A protein surface that mixes charged, polar and hydrophobic side chains poses a chemical problem: a binder must cover the nonpolar patches while replacing the hydrogen bonds that their neighbors make with water. The largely helical site considered here, on cell division protein ZapA from Candidatus Kinetoplastibacterium, is such a surface, and the binder is an antibody Fv. All structures and binding outcomes are computer predictions, not measurements.

Target sequence: MKQIDVSILGRDYSLVCSESEKDNLISAVSYVNDLASQIQEKSKSYTNERVAVMVALQIAGELMGTKISDKSSIIEGVSIGEIREKIDSISLRIESILKK

Starting design: VH: EVQLVESGGGLVQPGGSLRLSCAASGFTLSKYSMSWVRQAPGKGLEWVATIYSGIDKTYYLDSVKGRFTISRDSSKNTLYLQMNSLRAEDTAVYYCAPLGLSSENYWGQGTLVTVSS VL: DIQMTQSPSSLSASVGDRVTITCKASQNINTRLAWYQQKPGKAPKTLIYLAKFLATGVPSRFSGSGSGTDFTLTISSLQPEDFATYFCLQALRAPYTFGQGTKVEIK

A model of the two together, with the target as the first chain:
Amino acid sequence: MKQIDVSILGRDYSLVCSESEKDNLISAVSYVNDLASQIQEKSKSYTNERVAVMVALQIAGELMGTKISDKSSIIEGVSIGEIREKIDSISLRIESILKK
Amino acid sequence: EVQLVESGGGLVQPGGSLRLSCAASGFTLSKYSMSWVRQAPGKGLEWVATIYSGIDKTYYLDSVKGRFTISRDSSKNTLYLQMNSLRAEDTAVYYCAPLGLSSENYWGQGTLVTVSS
Amino acid sequence: DIQMTQSPSSLSASVGDRVTITCKASQNINTRLAWYQQKPGKAPKTLIYLAKFLATGVPSRFSGSGSGTDFTLTISSLQPEDFATYFCLQALRAPYTFGQGTKVEIK
Repeated sequence: MKQIDVSILGRDYSLVCSESEKDNLISAVSYVNDLASQIQEKSKSYTNERVAVMVALQIAGELMGTKISDKSSIIEGVSIGEIREKIDSISLRIESILKK
Repeated sequence: EVQLVESGGGLVQPGGSLRLSCAASGFTLSKYSMSWVRQAPGKGLEWVATIYSGIDKTYYLDSVKGRFTISRDSSKNTLYLQMNSLRAEDTAVYYCAPLGLSSENYWGQGTLVTVSS
Repeated sequence: DIQMTQSPSSLSASVGDRVTITCKASQNINTRLAWYQQKPGKAPKTLIYLAKFLATGVPSRFSGSGSGTDFTLTISSLQPEDFATYFCLQALRAPYTFGQGTKVEIK
């Protein structure tokens, strides 16, 4: 087993993996760090906690095939833009029954 | 405005050395994983080396391992590539860039390295 | 190592045509793919990141799609300024690898 020391959002972690998984782990950490930096550049007022949540949601969205919006409340695994698009579509046809 | 300016290229004989610099402005270079990418005349793009943000790791193209060293100086917001034991095959324009994730165009104009007798 | 194969290696098209360039990875790279445009004598320019998102300032006629191993760059209506060479990049892990490039000529 190999120990890899990394820094993420200003905190240090010691991660453990097999020798064969080391390069994949380094790539995963670098991806997390690069995403965090991009989010911080776009939203300089975000706390590190909020940045970490946004990184987690971005990665979870990629696993589920969903884009995460950074301008709206985040719904677990679903972007606010997708919800609006579905509401608008239903409003034009079936939700016309509701008559707003 | 974001800028990357590569410098330090030139003409050098086989076996010689050069140090390339990549000065960044408009963003904090040390917050990103940074790479050197080269392009031989008339050829495609080739990744050379990467230094990661937050990890004490560097990776190199196999053909440059042991000859090239990537580093950075956070106080100068500058990336470096020390190139030793240069060969004719290293002749290329060298660019620095944060590959793969940037929504911004972070590419400079490059610096030419020519290795010839 | 992950190999990236672009098709075609070159193409000619008229202004207004829909142009499609493909890139295939030898292994699953999820959405960790970028597209770059390079005009003769110039540095590369970022077009697409994470397979489908347009970089800042890139016209909406460009689009990217795909995940896993098969990826596509599309220009919906080719313009004279789109004459360039296009490269894909796998950005999953080192060693990072580019496709060999696709030269687009306008005729």

Numbering runs sequentially along each chain and follows no antibody scheme. Antibody residues are marked heavy or light, and all others belong to ZapA. The starting design serves as the first lead.

Round 1 tests heavy K57L in CDR-H2, where the lysine rests against ZapA I26 and near the like charge of K22. Computed binding is essentially unchanged, and the mutation is not kept. Leucine preserves the I26 contact and removes the charge, which suggests that the repulsion costs little.

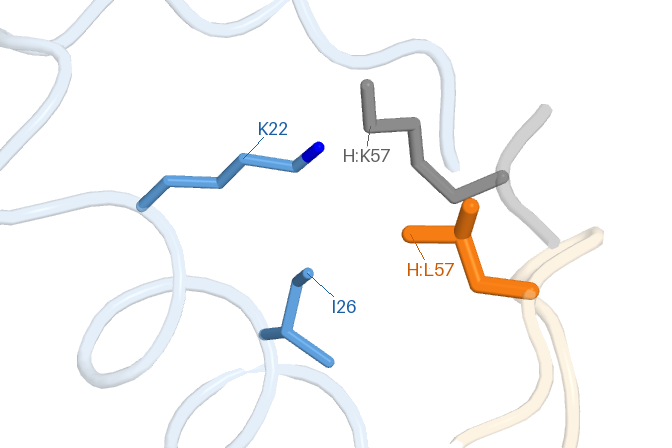
Heavy K57L beside ZapA K22 and I26, with the old side chain gray, the new one orange and target residues blue. Throughout, dashed lines are the polar contacts of just the one model drawn; only those that persist from model to model count as bonds in the text.

Round 2 makes heavy I55S, replacing a CDR-H2 isoleucine that lies against V6, I26, V29 and S30. Predicted affinity increases, and the variant becomes the current lead. Serine only grazes D5, V6 and I26, but heavy Y52 gains contact with S27, and heavy S53 trades a backbone hydrogen bond with N33 for a bond to the S30 backbone. The smaller residue may let the surrounding loop settle more favorably.

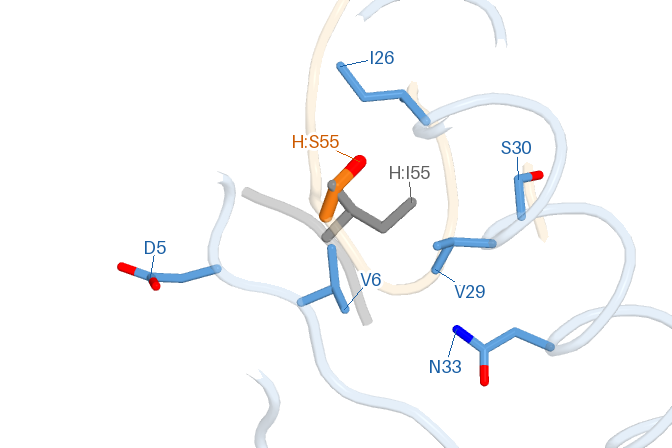
Heavy I55S among ZapA D5, V6, I26, V29, S30 and N33.

Round 3 combines heavy K57L with heavy G100L and heavy S103D in CDR-H3. The lysine touches I26, the glycine has no stable partner, and the serine hydrogen-bonds to K42. Computed binding goes down sharply, and the set is dropped. Heavy L57 retains I26, heavy L100 brushes D34, and heavy D103 forms a salt bridge with K42. Elsewhere some contacts form and others disappear, including the heavy S53 bond to S30, but no single mutation can be blamed.

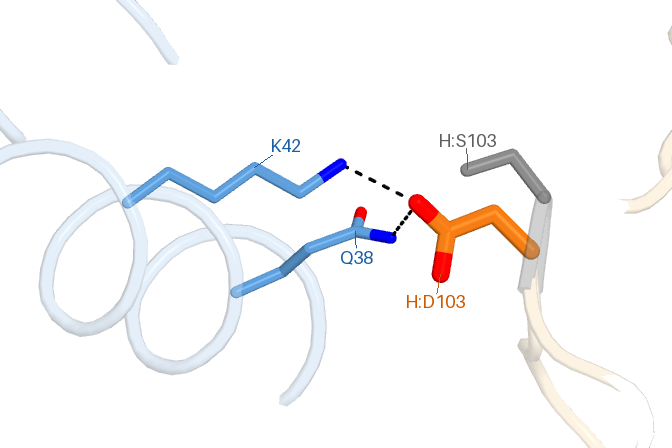
Heavy S103D with ZapA Q38 and K42.

Round 4 takes heavy G100L alone, again replacing a glycine without steady contact. This variant is predicted to bind better and is carried forward. The leucine only skims D34, while heavy L101 gains L35 and heavy S103 makes a backbone hydrogen bond with Q38. The benefit may be indirect, with leucine restricting CDR-H3 to a useful shape.

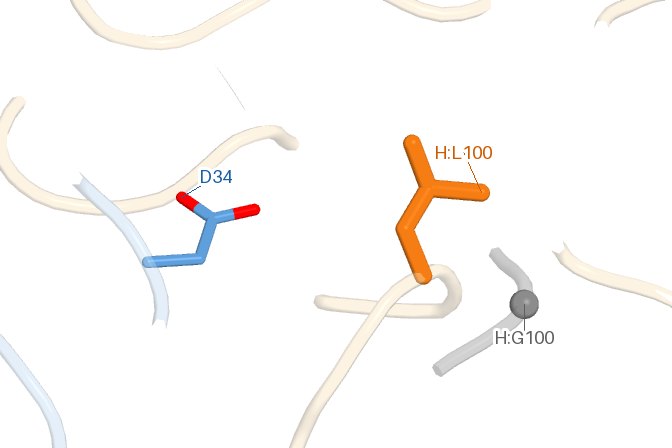
Heavy G100L next to ZapA D34.

Round 5 introduces light L50M in CDR-L2, where leucine leans on ZapA Y31. The mutation is predicted to diminish binding greatly, so the current lead stands. Methionine meets E62 instead, the pose shifts, and hydrogen bonds from heavy S53 to S30 and heavy S103 to Q38 are lost. In this background, the longer side chain seems to disturb the heavy chain's fit.

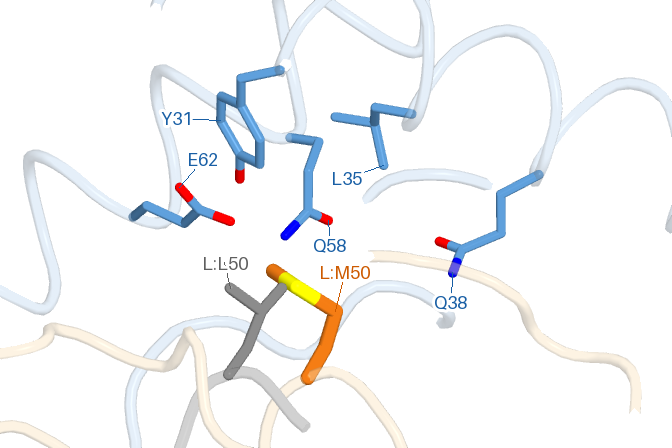
Light L50M with ZapA Y31, L35, Q38, Q58 and E62.

Round 6 examines heavy K31S in CDR-H1, whose lysine makes a backbone hydrogen bond to S37. Predicted affinity decreases steeply, and the lysine stays. The variant cannot be placed reliably on ZapA. Serine could in principle make the same backbone bond, so that contact does not explain the loss.

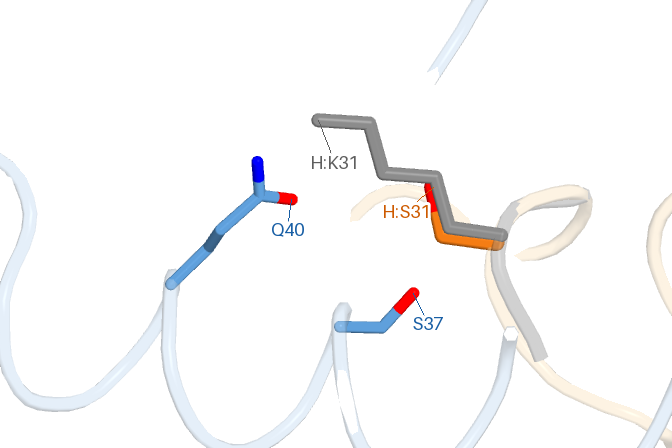
Heavy K31S, laid onto the earlier design's pose, near ZapA S37 and Q40.

Round 7 joins heavy K57L, heavy S103D and light L50M. In the current lead, these positions respectively touch I26, contact Q38 with a backbone hydrogen bond, and rest on Y31. Computed binding goes up, and all three mutations are kept. In a shifted pose, heavy L57 holds I26, heavy D103 hydrogen-bonds to Q38, light M50 spans Y31 and E62, and heavy T28 gains hydrogen bonds to E41. The effect appears cooperative, since light M50 without the heavy pair (round 5) and the pair without light M50 (round 3) are both predicted to be very costly.

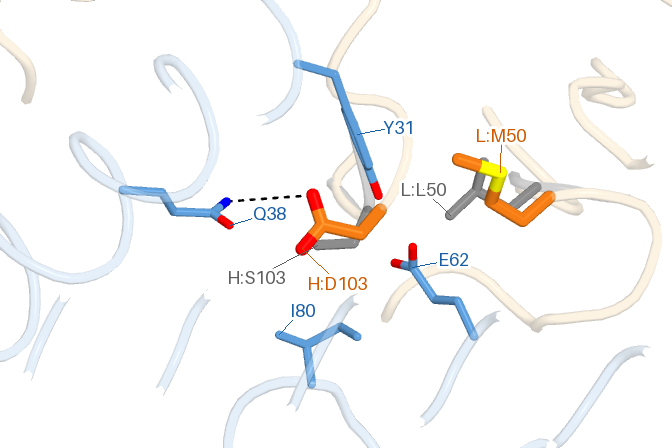
Heavy S103D and light L50M with ZapA Y31, Q38, E62 and I80, the old binder laid onto the new pose.

Round 8 tests heavy S33D, at a CDR-H1 serine that hydrogen-bonds to D34 through both backbone and side chain. The variant is predicted to bind far worse and is discarded. No dependable bound structure emerges, but repulsion between the new carboxylate and D34 is a likely cause.

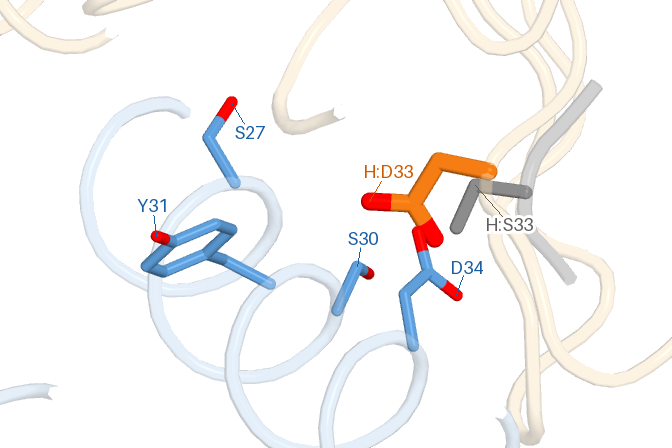
Heavy S33D, laid onto the earlier design's pose, with ZapA S27, S30, Y31 and D34.

Round 9 makes light K52Q in CDR-L2, where lysine lies against G65 and hydrogen-bonds to its backbone. Predicted affinity holds about level, leaving the current lead in place. Glutamine keeps the hydrogen bond, so the positive charge appears dispensable.

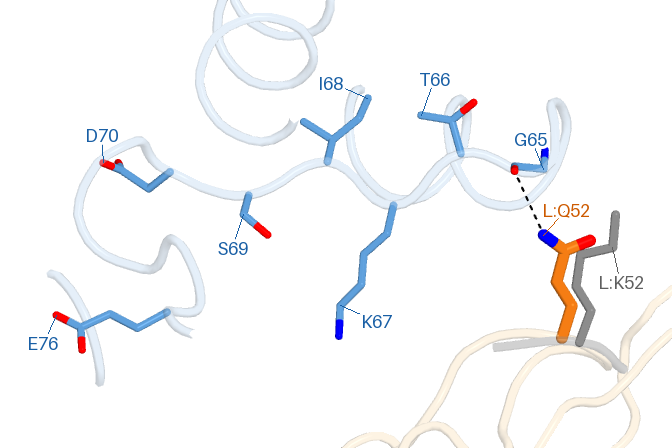
Light K52Q beside ZapA G65 through D70 and E76.

Round 10 turns to heavy Y59S in CDR-H2. The tyrosine hydrogen-bonds to D23 and lies across D23 and I26. Computed binding goes down markedly, and the mutation is rejected. Serine finds no lasting contact, the pose moves, and heavy T28 loses its bonds to E41. A short side chain probably cannot anchor this end of the helix.

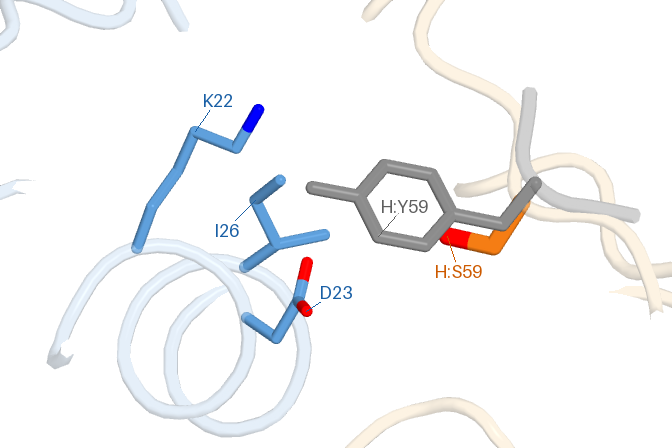
Heavy Y59S with ZapA K22, D23 and I26.

Round 11 restores three starting residues through heavy S55I, heavy L100G and heavy D103S. The outgoing residues respectively touch V6, touch S30 and hydrogen-bond to Q38. A large decrease in predicted affinity follows, and the current lead is retained. Isoleucine recovers V6, I26, V29 and S30, but glycine has no steady partner, serine only grazes Q38 and K42, and heavy L101 loses L35 as the pose shifts. The effects cannot be separated, although the result agrees with rounds 2 and 4.

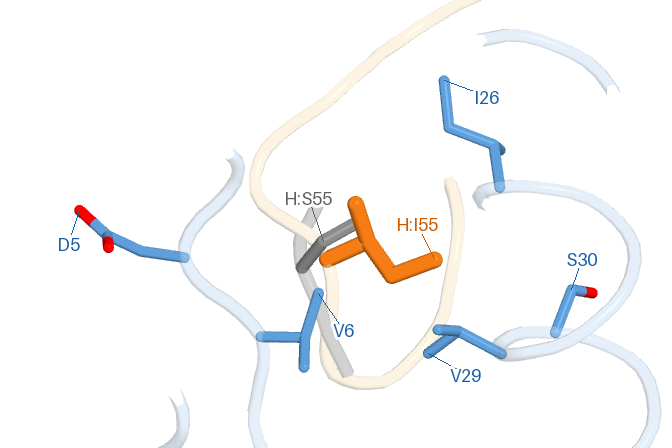
Heavy S55I among ZapA D5, V6, I26, V29 and S30.

Round 12 combines heavy F27P in CDR-H1, heavy L101S in CDR-H3 and light F53T in CDR-L2. Heavy F27 brushes E41, heavy L101 nestles against D34, L35 and Q38, and light F53 covers E62 and G65. Together the mutations are predicted to diminish binding severely, and none is kept. The bound arrangement is too uncertain to assign contacts. Lost hydrophobic surface and a proline-constrained backbone are both plausible causes.

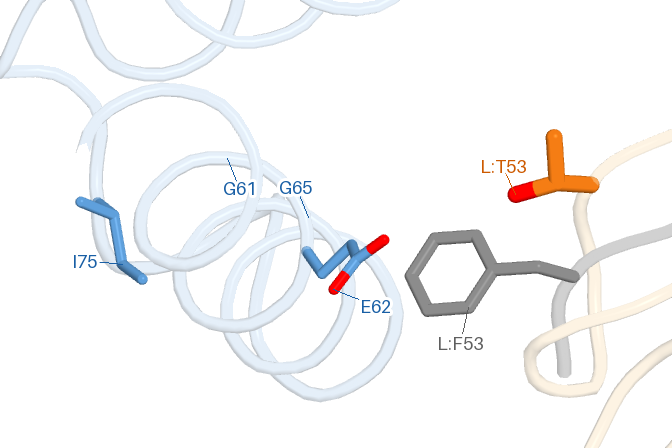
Light F53T near ZapA G61, E62, G65 and I75.

Round 13 tries heavy Y59K, again replacing the tyrosine that engages D23 and I26. The design is predicted to bind much worse, so tyrosine remains. Lysine forms a salt bridge with D23 but gives up I26, and the pose shifts. Charge pairing apparently cannot replace a ring that offers both packing and a hydrogen bond.

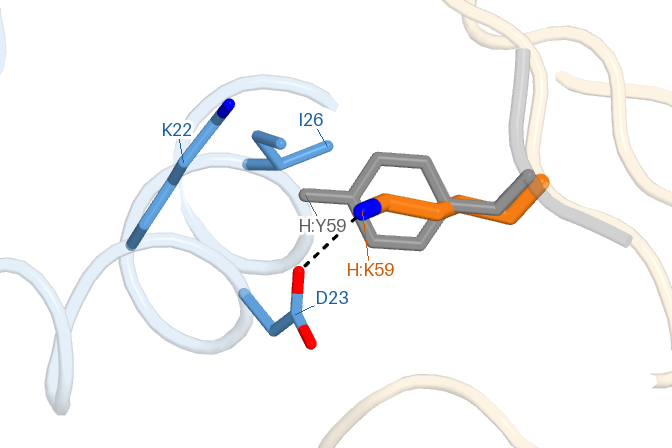
Heavy Y59K with ZapA K22, D23 and I26.

Round 14 introduces heavy Y32H in CDR-H1. The tyrosine lies along D34, S37, Q38 and E41, hydrogen-bonding to E41 and the backbone of S37 and Q38. Computed binding goes down substantially, and the variant is set aside. Histidine keeps contact with S37 and the bond to E41, but loses D34, Q38 and the backbone bonds in an altered pose. Its smaller ring probably spans too little of the helix.

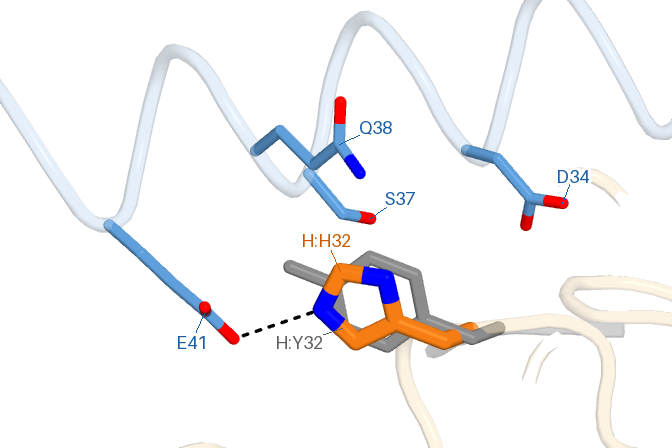
Heavy Y32H against ZapA D34, S37, Q38 and E41.

Round 15 tests light Y49K, at a framework tyrosine in marginal contact with E62. Predicted affinity decreases greatly, and the mutation is not adopted. Lysine makes no stable contact, the pose moves, and heavy L100 leaves S30. The direct contacts explain little, though the tyrosine may support the neighboring loops.

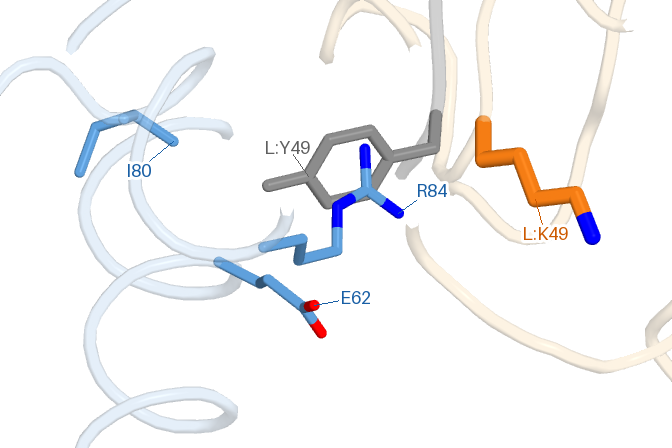
Light Y49K near ZapA E62, I80 and R84.

The best design is therefore that of round 7, carrying heavy I55S, heavy K57L, heavy G100L, heavy S103D and light L50M. It is predicted to bind far better than the starting design, and its interface is modelled with confidence.

Final design: VH: EVQLVESGGGLVQPGGSLRLSCAASGFTLSKYSMSWVRQAPGKGLEWVATIYSGSDLTYYLDSVKGRFTISRDSSKNTLYLQMNSLRAEDTAVYYCAPLLLSDENYWGQGTLVTVSS VL: DIQMTQSPSSLSASVGDRVTITCKASQNINTRLAWYQQKPGKAPKTLIYMAKFLATGVPSRFSGSGSGTDFTLTISSLQPEDFATYFCLQALRAPYTFGQGTKVEIK

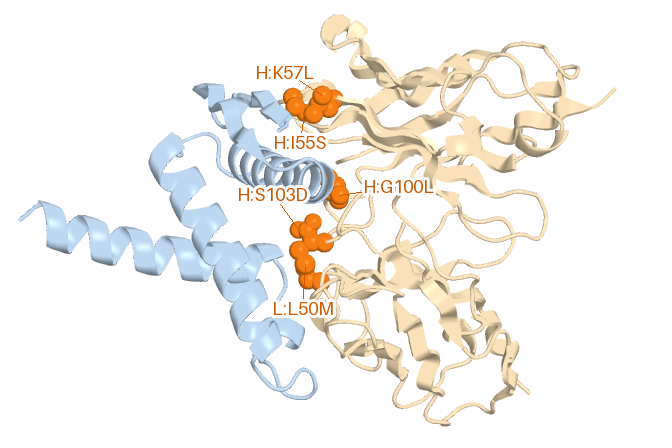
The whole final complex, with ZapA pale blue, the antibody pale orange and side chains that differ from the start as orange spheres.

The predictions favor a binder that follows the ZapA helix from D23 to K42, with tyrosines at heavy 32 and heavy 59 supplying both packing and hydrogen bonds. Between them, D34 suits a small neutral donor such as heavy S33, while heavy L101 covers L35. Serine is preferred to isoleucine at heavy 55, and leucine to glycine at heavy 100, apparently for their effects on neighboring residues. Heavy L57, heavy D103 and light M50 are favored as a set. Toward E62 and G65, light F53 provides an aromatic surface, and either lysine or glutamine serves as the donor at light 52.

The predictions disfavor an acid facing D34, smaller or nonaromatic replacements for the two heavy tyrosines, and the joint loss of heavy F27, heavy L101 and light F53. They also argue for keeping heavy K31 and light Y49 despite their modest contacts, and against assuming that a new salt bridge will improve the fit.